The starting design is a 125-residue nanobody that sits against the strands of its target, an Sm domain-containing protein from Saccharomycetaceae.

Target: MMENAVCLKLNDFIGCTLYVSLEKERSLQGTLVAIDAQCNLLLDHVYERTIIPTTTGNKKNDRSLGLVSVPKSSIKSIELKKARLNELTRLKQELLNDIV

Starting design: DVQLVESGGGLVQPGGSLRLSCAASGFTFSSYDMGWFRQAPGKEREFIGAISAKDGDEYYAVSEKGRFTISRDNSKNTLYLQMNSLRPEDTAVYYCAAGKDTSIILGLPELYDYWGQGTLVTVSS

This is the structural model for those sequences.
């Protein structure tokens, strides 16, 4: 069925690398490993970028974190690579079509 | 001497399509990651998506649900945004932006060094 029959939900992104924009000029890249009942995200292999204003421009501060719980209320946006979105949509459509 | 100039905005009916352009000058276009943002009246600026200079990978906010496509033409120093299935909620000023070394996270406005002045898109219900 066309794109209208395949709807990706947050659980479909488990195992994917997400790019998460947060409050206070912070952002995370990490692998989604779990989601709780309030839609808080558990990310692993997290890399964090913080933007720090200076008199000459914005300084980027990057650090590696391990396992991070991200409150839903702190999330401004979630981004994915187009190729990954297309792959997930195709796989979900194939499961619905029972093509084993 | 850096300029980003958006064009192609206007009035469109719900369900319609519109293609925005962003003409760039004053920097090496092919070496910059390019992004699209929008700002509706009374709201914070919202990330739409970006296209990487290094490998051409495209990144999209999951909230736009696949309706928008970003592309770039380095020979014309131009960034594009194709918008389909437009809704009244898409009414906003659309901005293009250019940033260098955005290798990890593209959705923060603070990552972008140069900004256009924006083009207004109105989706009339």
């Amino acid at each position: 069925m066309m794109e209208n029959a395949v709807c990706l939900k947050l659980n479909d992104f488990i195992g994917c690398t997400l790019y998460v924009s947060l409050e206070k000029e912070r952002s995370l890249q990490g692998t989604l490993v779990a989601i709780d009942a309030q839609c808080n995200l558990l990310l692993d292999h997290v890399y964090e970028r913080t933007i720090i204003p200076t008199t000459t421009g914005n300084k980027k501060n990057d650090r590696s974190l391990g396992l991070v719980s991200v409150p839903k209320s702190s999330i401004k946006s979630i981004e994915l690579k187009k190729a990954r979105l297309n792959e997930l949509t195709r796989l979900k459509q194939e499961l619905l079509n029972d093509i084993v | 001497d850096v300029q980003l100039v958006e064009s192609g905005g206007g009035l469109v009916q719900p369900g319609g399509s519109l293609r925005l352009s962003c003409a760039a000058s004053g920097f090496t276009f092919s070496s910059y990651d390019m992004g699209w943002f929008r700002q509706a009246p009374g709201k914070e600026r919202e990330f739409i998506g970006a296209i990487s200079a290094k490998d051409g990978d495209e990144y999209y906010a999951v909230s736009e649900k696949g309706r928008f496509t970003i592309s770039r033409d380095n020979s014309k120093n131009t960034l594009y945004l194709q918008m389909n299935s437009l809704r009244p909620e898409d009414t906003a000023v659309y901005y293009c932006a250019a940033g260098k070394d955005t290798s990890i996270i593209l959705g923060l406005p603070e990552l972008y060094d140069y900004w256009g002045q924006g083009t207004l898109v109105t989706v009339s219900s």

Numbering is sequential along each chain and follows no antibody scheme. The binder's CDR2 and neighbouring framework pair backbone to backbone with target Ile78, Leu80 and Lys82, while CDR3 lies across target Glu25 to Ser27 and reaches Arg49, Ile51 and Lys60. Every structure and every effect on binding here is computed, not measured. Each round alters the working design, the best variant so far, and swaps carry forward only where stated.

## Round 1: Leu111Glu

Binder Leu111, in CDR3, rests against target Ile51 and Lys60. The Leu111Glu variant's predicted binding outperforms that of the starting design, and it becomes the working design. The glutamate keeps the Ile51 contact and forms salt bridges with target Arg49 and Lys60, so it probably suits this basic patch better than a hydrocarbon does.

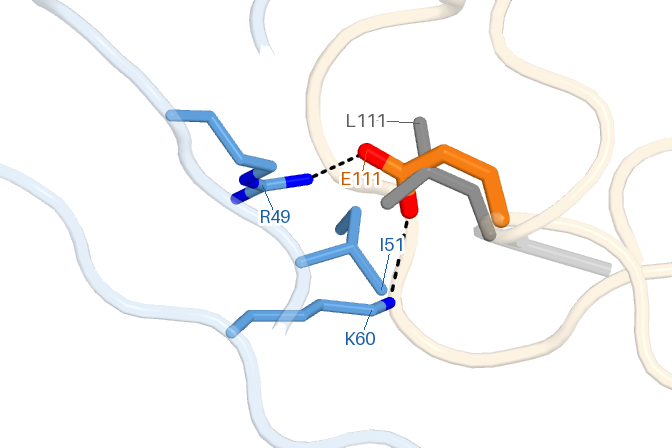
Leu111Glu beside target Arg49, Ile51 and Lys60, with the old side chain gray, the new one orange and target residues blue. These views use one predicted model apiece and draw its polar contacts as dashes; the text follows the consensus of the predictions, so the two can differ.

## Round 2: Gly107Phe

Binder Gly107 hydrogen-bonds through its backbone to target Ser21. The bottom line on Gly107Phe is far poorer predicted binding. The variant cannot be placed reliably on the target, perhaps because a ring needs room that glycine does not.

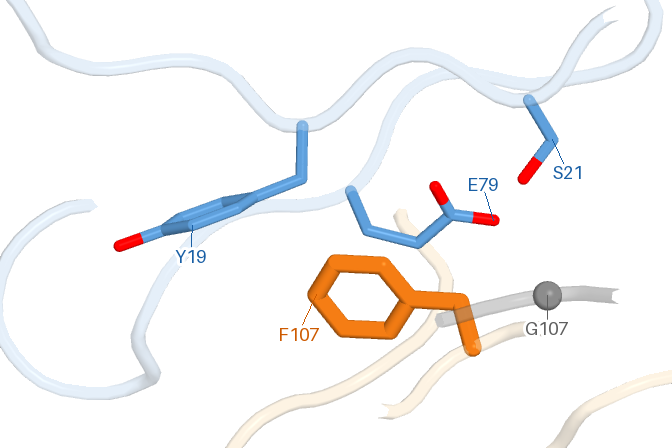
Gly107Phe with target Tyr19, Ser21 and Glu79.

## Round 3: Leu106Gly

Binder Leu106 lies against target Ser27 and Arg49. Against the working design, Leu106Gly is predicted to leave binding about unchanged, and it is not kept. Glycine only grazes target Glu79, which suggests that the leucine's contacts add little overall.

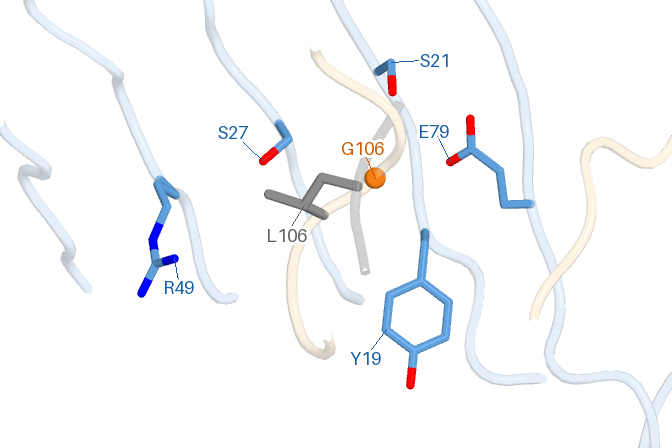
Leu106Gly with target Ser27, Arg49 and Glu79.

## Round 4: Gly107Tyr

Tyrosine now replaces the binder glycine whose backbone bonds to target Ser21. One would expect this variant to bind far more weakly than the working design. No dependable pose emerges, and adding a hydroxyl apparently does nothing to help a ring fit.

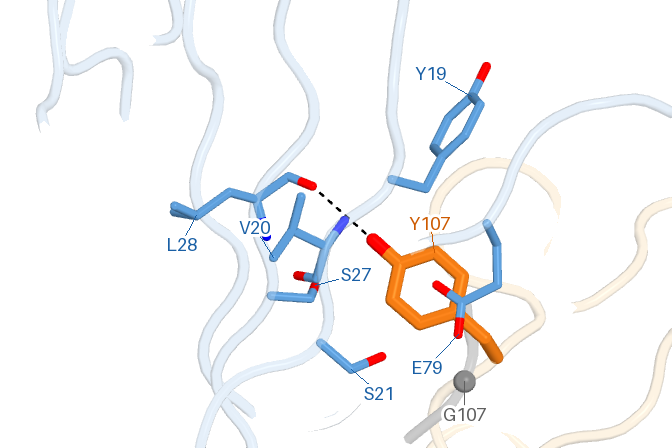
Gly107Tyr among target Tyr19, Ser21, Ser27 and Glu79.

## Round 5: Gly107Thr

This swap puts threonine at the same binder position, beside target Ser21. With Gly107Thr present, the binder's modelled grip stays about the same, so glycine remains. Threonine hydrogen-bonds to target Ser21 and touches Glu79, while binder Ile105 and Glu111 gain packing against target Tyr19 and Arg49, respectively. A compact side chain seems to fit, though the added contacts bring no net gain.

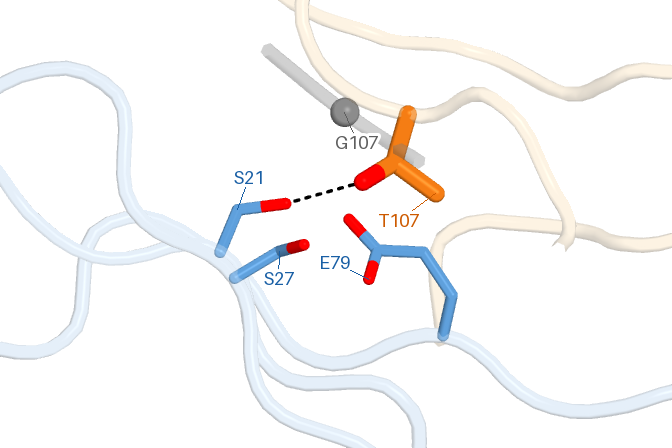
Gly107Thr with target Ser21, Ser27 and Glu79.

## Round 6: Tyr59Ser

Binder Tyr59, in CDR2, nestles against target Tyr19 and Lys81. Following Tyr59Ser, the complex is predicted to be much less stable. There is no trustworthy pose to inspect, but serine is probably too small to replace the ring's broad packing surface.

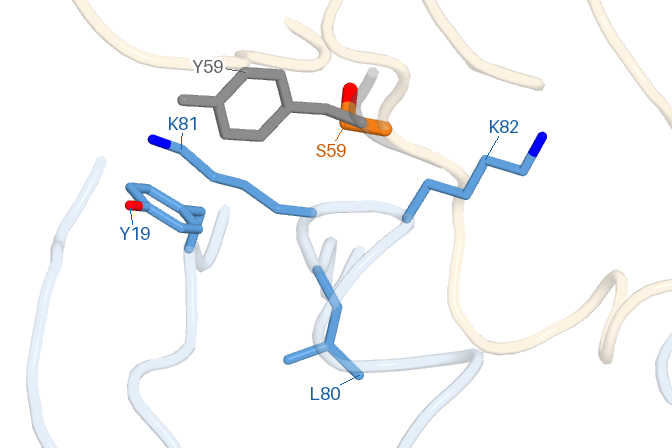
Tyr59Ser near target Tyr19 and Lys81.

## Round 7: Leu108Gln

Binder Leu108 covers target Glu25, Arg26 and Ser27. The Leu108Gln variant's computed binding parallels that of the working design, and leucine stays. Glutamine still touches target Glu25 and hydrogen-bonds to Ser27, Lys76 and the backbones of Leu22 and Arg26. These bonds may only repay the cost of taking polar groups out of water.

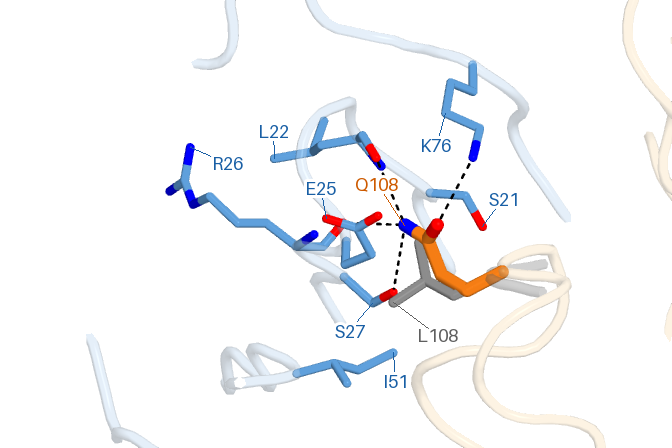
Leu108Gln with target Leu22, Glu25, Arg26, Ser27 and Lys76.

## Round 8: Gly107Leu

Leucine takes the place of binder Gly107, the backbone partner of target Ser21. The prediction for Gly107Leu comes down to far poorer binding. Its placement is uncertain, but the result suggests that bulk, aromatic or otherwise, is the difficulty here.

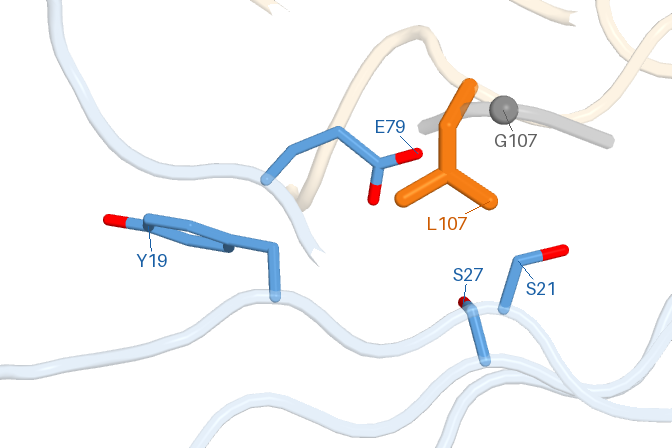
Gly107Leu with target Tyr19, Ser21, Ser27 and Glu79.

## Round 9: Asp101Tyr, Ile105Pro and Leu108Glu

In the working design, Asp101 bonds through its backbone to target Lys60, Ile105 has no consistent partner, and Leu108 covers target Glu25 to Ser27. Together, the three swaps are predicted to make a much poorer binder, with no reliable pose. Proline could distort the loop and glutamate could repel target Glu25, but no single swap can be blamed.

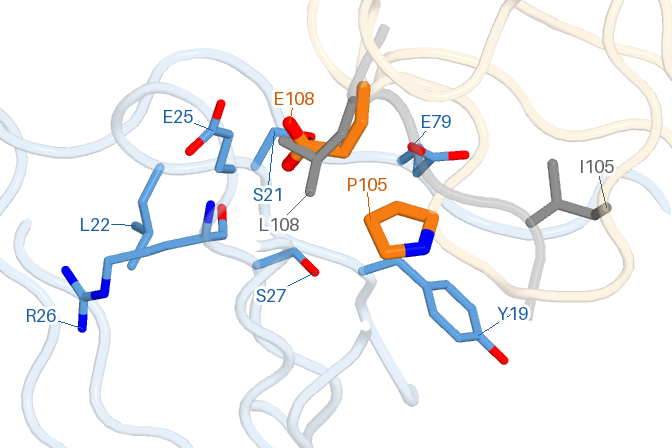
Leu108Glu and Ile105Pro near target Tyr19, Glu25, Arg26 and Ser27.

## Round 10: Gly107Asn

Binder Gly107, with its backbone bond to target Ser21, becomes asparagine. One would expect this variant to bind more weakly than the working design. Asparagine hydrogen-bonds to target Ser21, Ser27 and Glu79 and presses against Glu79. Reaching farther than threonine, it may cost more in crowding and lost hydration than those bonds return.

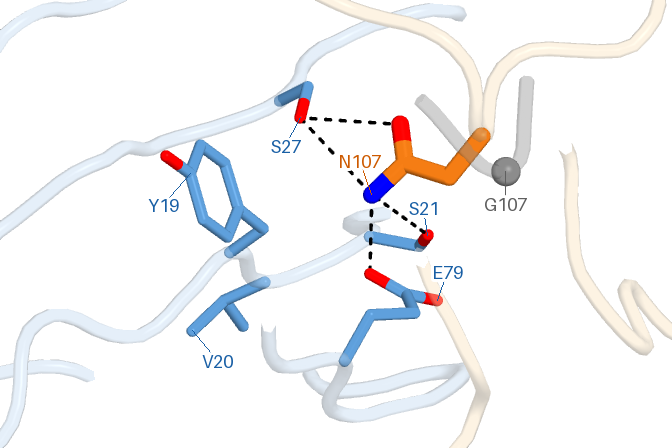
Gly107Asn with target Ser21, Ser27 and Glu79.

## Round 11: Tyr59Phe, Leu108Tyr and Glu110Arg

Binder Tyr59 touches target Tyr19 and Lys81, and binder Leu108 covers target Glu25 to Ser27. Binder Glu110 sits against target Ile51 and the like-charged Glu25, with a backbone bond to Asn58. With all three swaps present, the binder's hold is predicted to loosen greatly.

Phenylalanine keeps the old ring's contacts, and the new tyrosine bonds to the target backbone at Leu22 and Arg26. Arginine forms a salt bridge with target Glu25, but binder Glu111 loses its bridge to target Arg49. That loss may contribute, though the swaps cannot be judged separately.

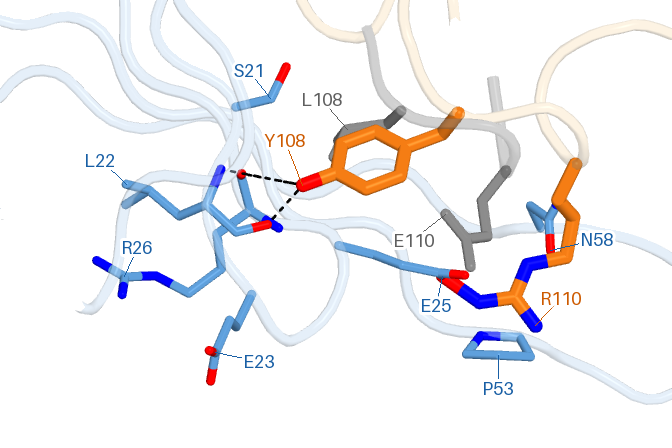
Leu108Tyr and Glu110Arg with target Leu22, Glu25, Arg26, Pro53 and Asn58.

## Round 12: Glu58Ile

Binder Glu58, in CDR2, meets target Lys82 through backbone pairing, packing and a salt bridge. Following Glu58Ile, the modelled complex is less stable. Isoleucine preserves the pairing and packing, making the missing charge the likely cause. Elsewhere, binder Asp57 gains packing against target Lys81, and binder Val62 loses touch with target Leu80.

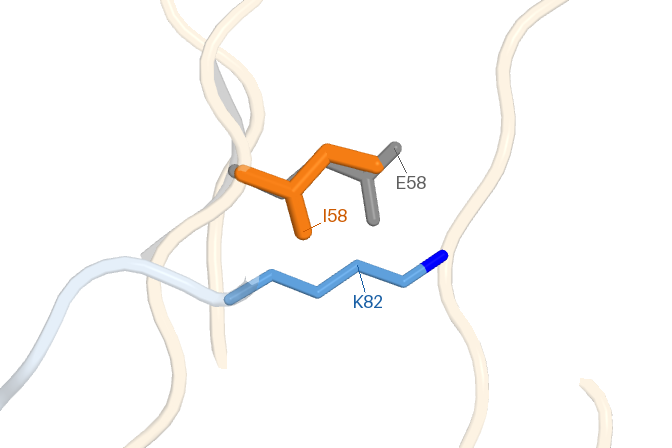
Glu58Ile beside target Lys82.

## Round 13: Asp101Gln

Binder Asp101 reaches target Lys60 through a backbone hydrogen bond. The Asp101Gln variant's predicted binding falls far short of the working design's, and its pose is unresolved. The old contact does not explain this, since glutamine has the same backbone, but aspartate may shape the loop or complement the nearby positive charges.

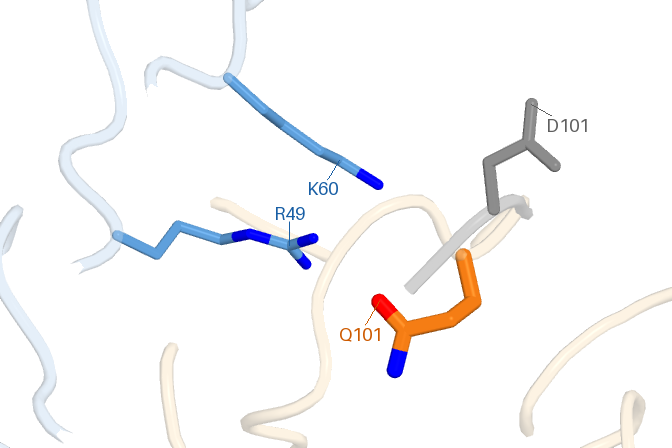
Asp101Gln, laid onto the earlier design's pose, near target Arg49 and Lys60.

## Round 14: Ile104Gly, Leu106Gly and Glu111Gln

Binder Ile104 only brushes target Tyr19, Gln29 and Arg49, while binder Leu106 rests on target Ser27 and Arg49. Binder Glu111 forms salt bridges with target Arg49 and Lys60 and touches Ile51. The bottom line on this trio is improved predicted binding, and all three swaps enter the working design.

Both glycines make only faint contacts. Glutamine hydrogen-bonds to target Arg49 and still touches Ile51, but the salt bridges go, as does the bond from binder Gly107 to target Ser21. The contacts do not account for the gain. A more flexible loop may settle better, but the credit belongs to the combination.

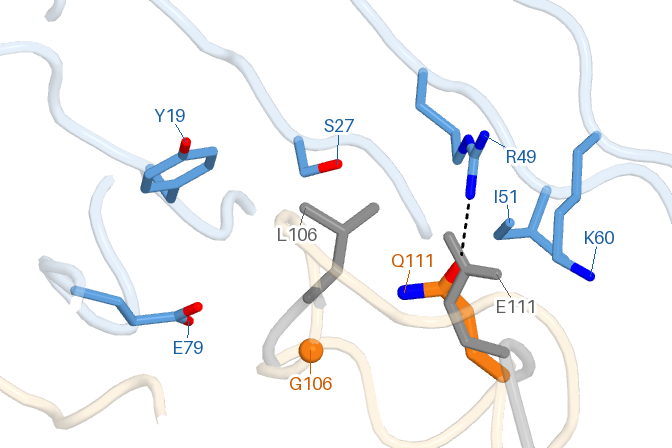
Glu111Gln and Leu106Gly with target Ser27, Arg49, Ile51, Lys60 and Glu79.

## Round 15: Glu58Ile, Ile105Leu and Gln111Leu

Binder Glu58 pairs with target Lys82, and binder Ile105 now lies on target Tyr19 and Ser27. Binder Gln111 engages target Arg49 and Ile51. Against the working design, these swaps are predicted to leave a far poorer binder.

Ile58 lacks the salt bridge, Leu105 shifts onto target Arg49 and Ile51, and Leu111 retains only the Ile51 contact. Binder Asp101 also loses a salt bridge it makes with target Arg49 in the working design. Lost polar partners are a plausible cause, although the individual effects are not separated.

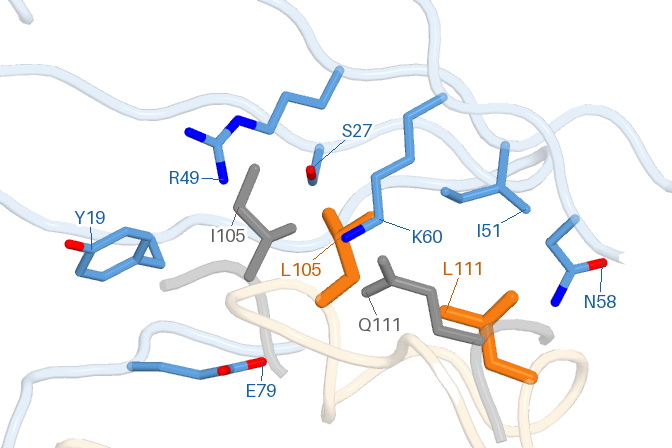
Ile105Leu and Gln111Leu with target Tyr19, Ser27, Arg49 and Ile51.

## Round 16: Glu58Thr

Threonine replaces binder Glu58, the charged partner of target Lys82. One would expect this variant to bind more weakly than the working design. Only the backbone pairing survives. Since polar and hydrophobic replacements both fall short, the negative charge probably matters.

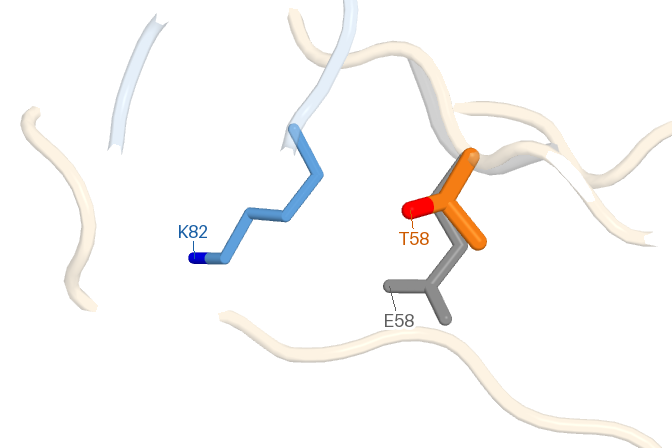
Glu58Thr beside target Lys82.

## Round 17: Leu108His

Binder Leu108 still spans target Glu25, Arg26 and Ser27. With histidine there, the binder's computed hold loosens sharply. The ring touches target Ser21 and Glu25 and bonds to Ser27 and the Arg26 backbone. However, binder Asp101 and Gln111 lose hydrogen bonds to target Arg49, and binder Val62 parts from target Leu80. A rigid ring may displace the binder where flexible leucine or glutamine can adapt.

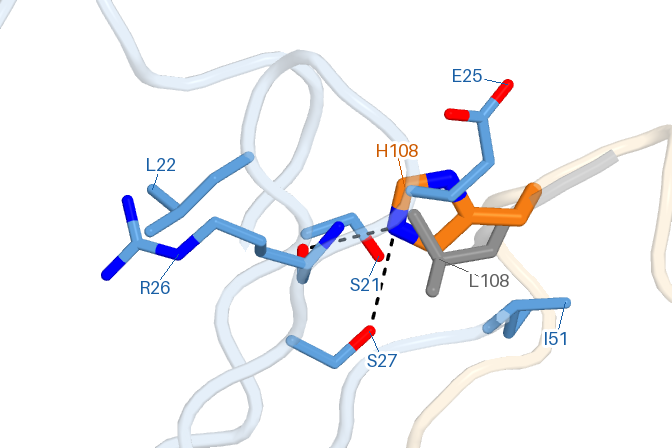
Leu108His with target Ser21, Glu25, Arg26 and Ser27.

## Round 18: Ile105Leu

Binder Ile105, resting on target Tyr19 and Ser27, is swapped on its own. Following Ile105Leu, the complex is predicted to be more stable, and the swap is kept. Leucine retains both contacts and adds target Gln29 and Arg49, so its different branching probably fits this surface better. Binder Thr102 gains a backbone bond to target Arg49, while binder Asp101 loses its salt bridge there and binder Gly107 loses a backbone bond to target Glu79. The same swap appears in round 15, showing that a losing combination can conceal a useful change.

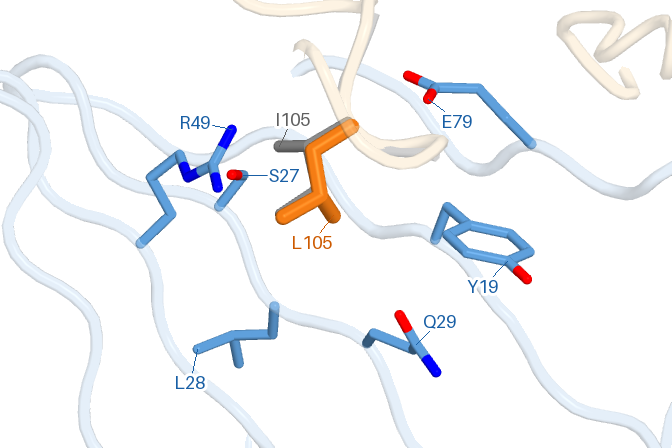
Ile105Leu with target Tyr19, Ser27, Gln29 and Arg49.

## What this target wants

The best design of the series carries Ile104Gly, Ile105Leu, Leu106Gly and Leu111Gln relative to the start. It is predicted to bind far better than the start, with a confidently modelled interface.

Final design: DVQLVESGGGLVQPGGSLRLSCAASGFTFSSYDMGWFRQAPGKEREFIGAISAKDGDEYYAVSEKGRFTISRDNSKNTLYLQMNSLRPEDTAVYYCAAGKDTSGLGGLPEQYDYWGQGTLVTVSS

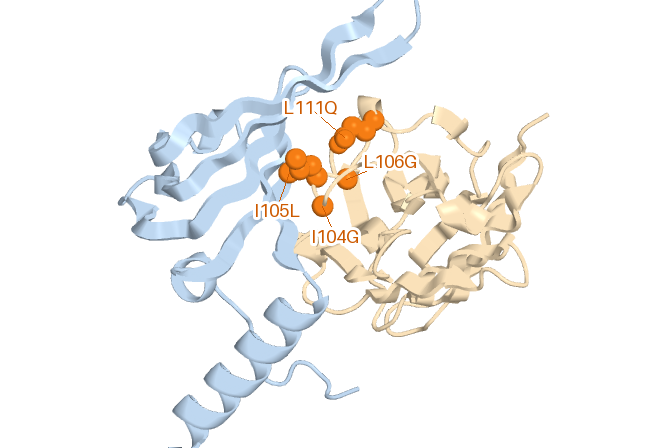
The whole final complex, with the target pale blue, the binder pale orange and side chains that differ from the start as orange spheres.

Around CDR2, the predictions favor an acidic side chain at binder position 58, facing target Lys82, and an aromatic ring at 59, against target Tyr19 and Lys81. Binder Asp57 adds a salt bridge, and Tyr60 and Val62 pair with the target backbone, though these three are never varied.

In CDR3, they favor keeping Asp101, with leucine at 105 and a flexible leucine or glutamine at 108. Position 111 appears to suit a polar partner for target Arg49: glutamate, or glutamine together with glycines at 104 and 106. Position 107 does best as glycine or compact threonine.

The predictions weigh against bulky residues or asparagine at 107, histidine at 108, serine at 59 and removing the charge at 58. On this surface they appear to reward a CDR3 that fits as a whole more than one that simply adds hydrogen bonds.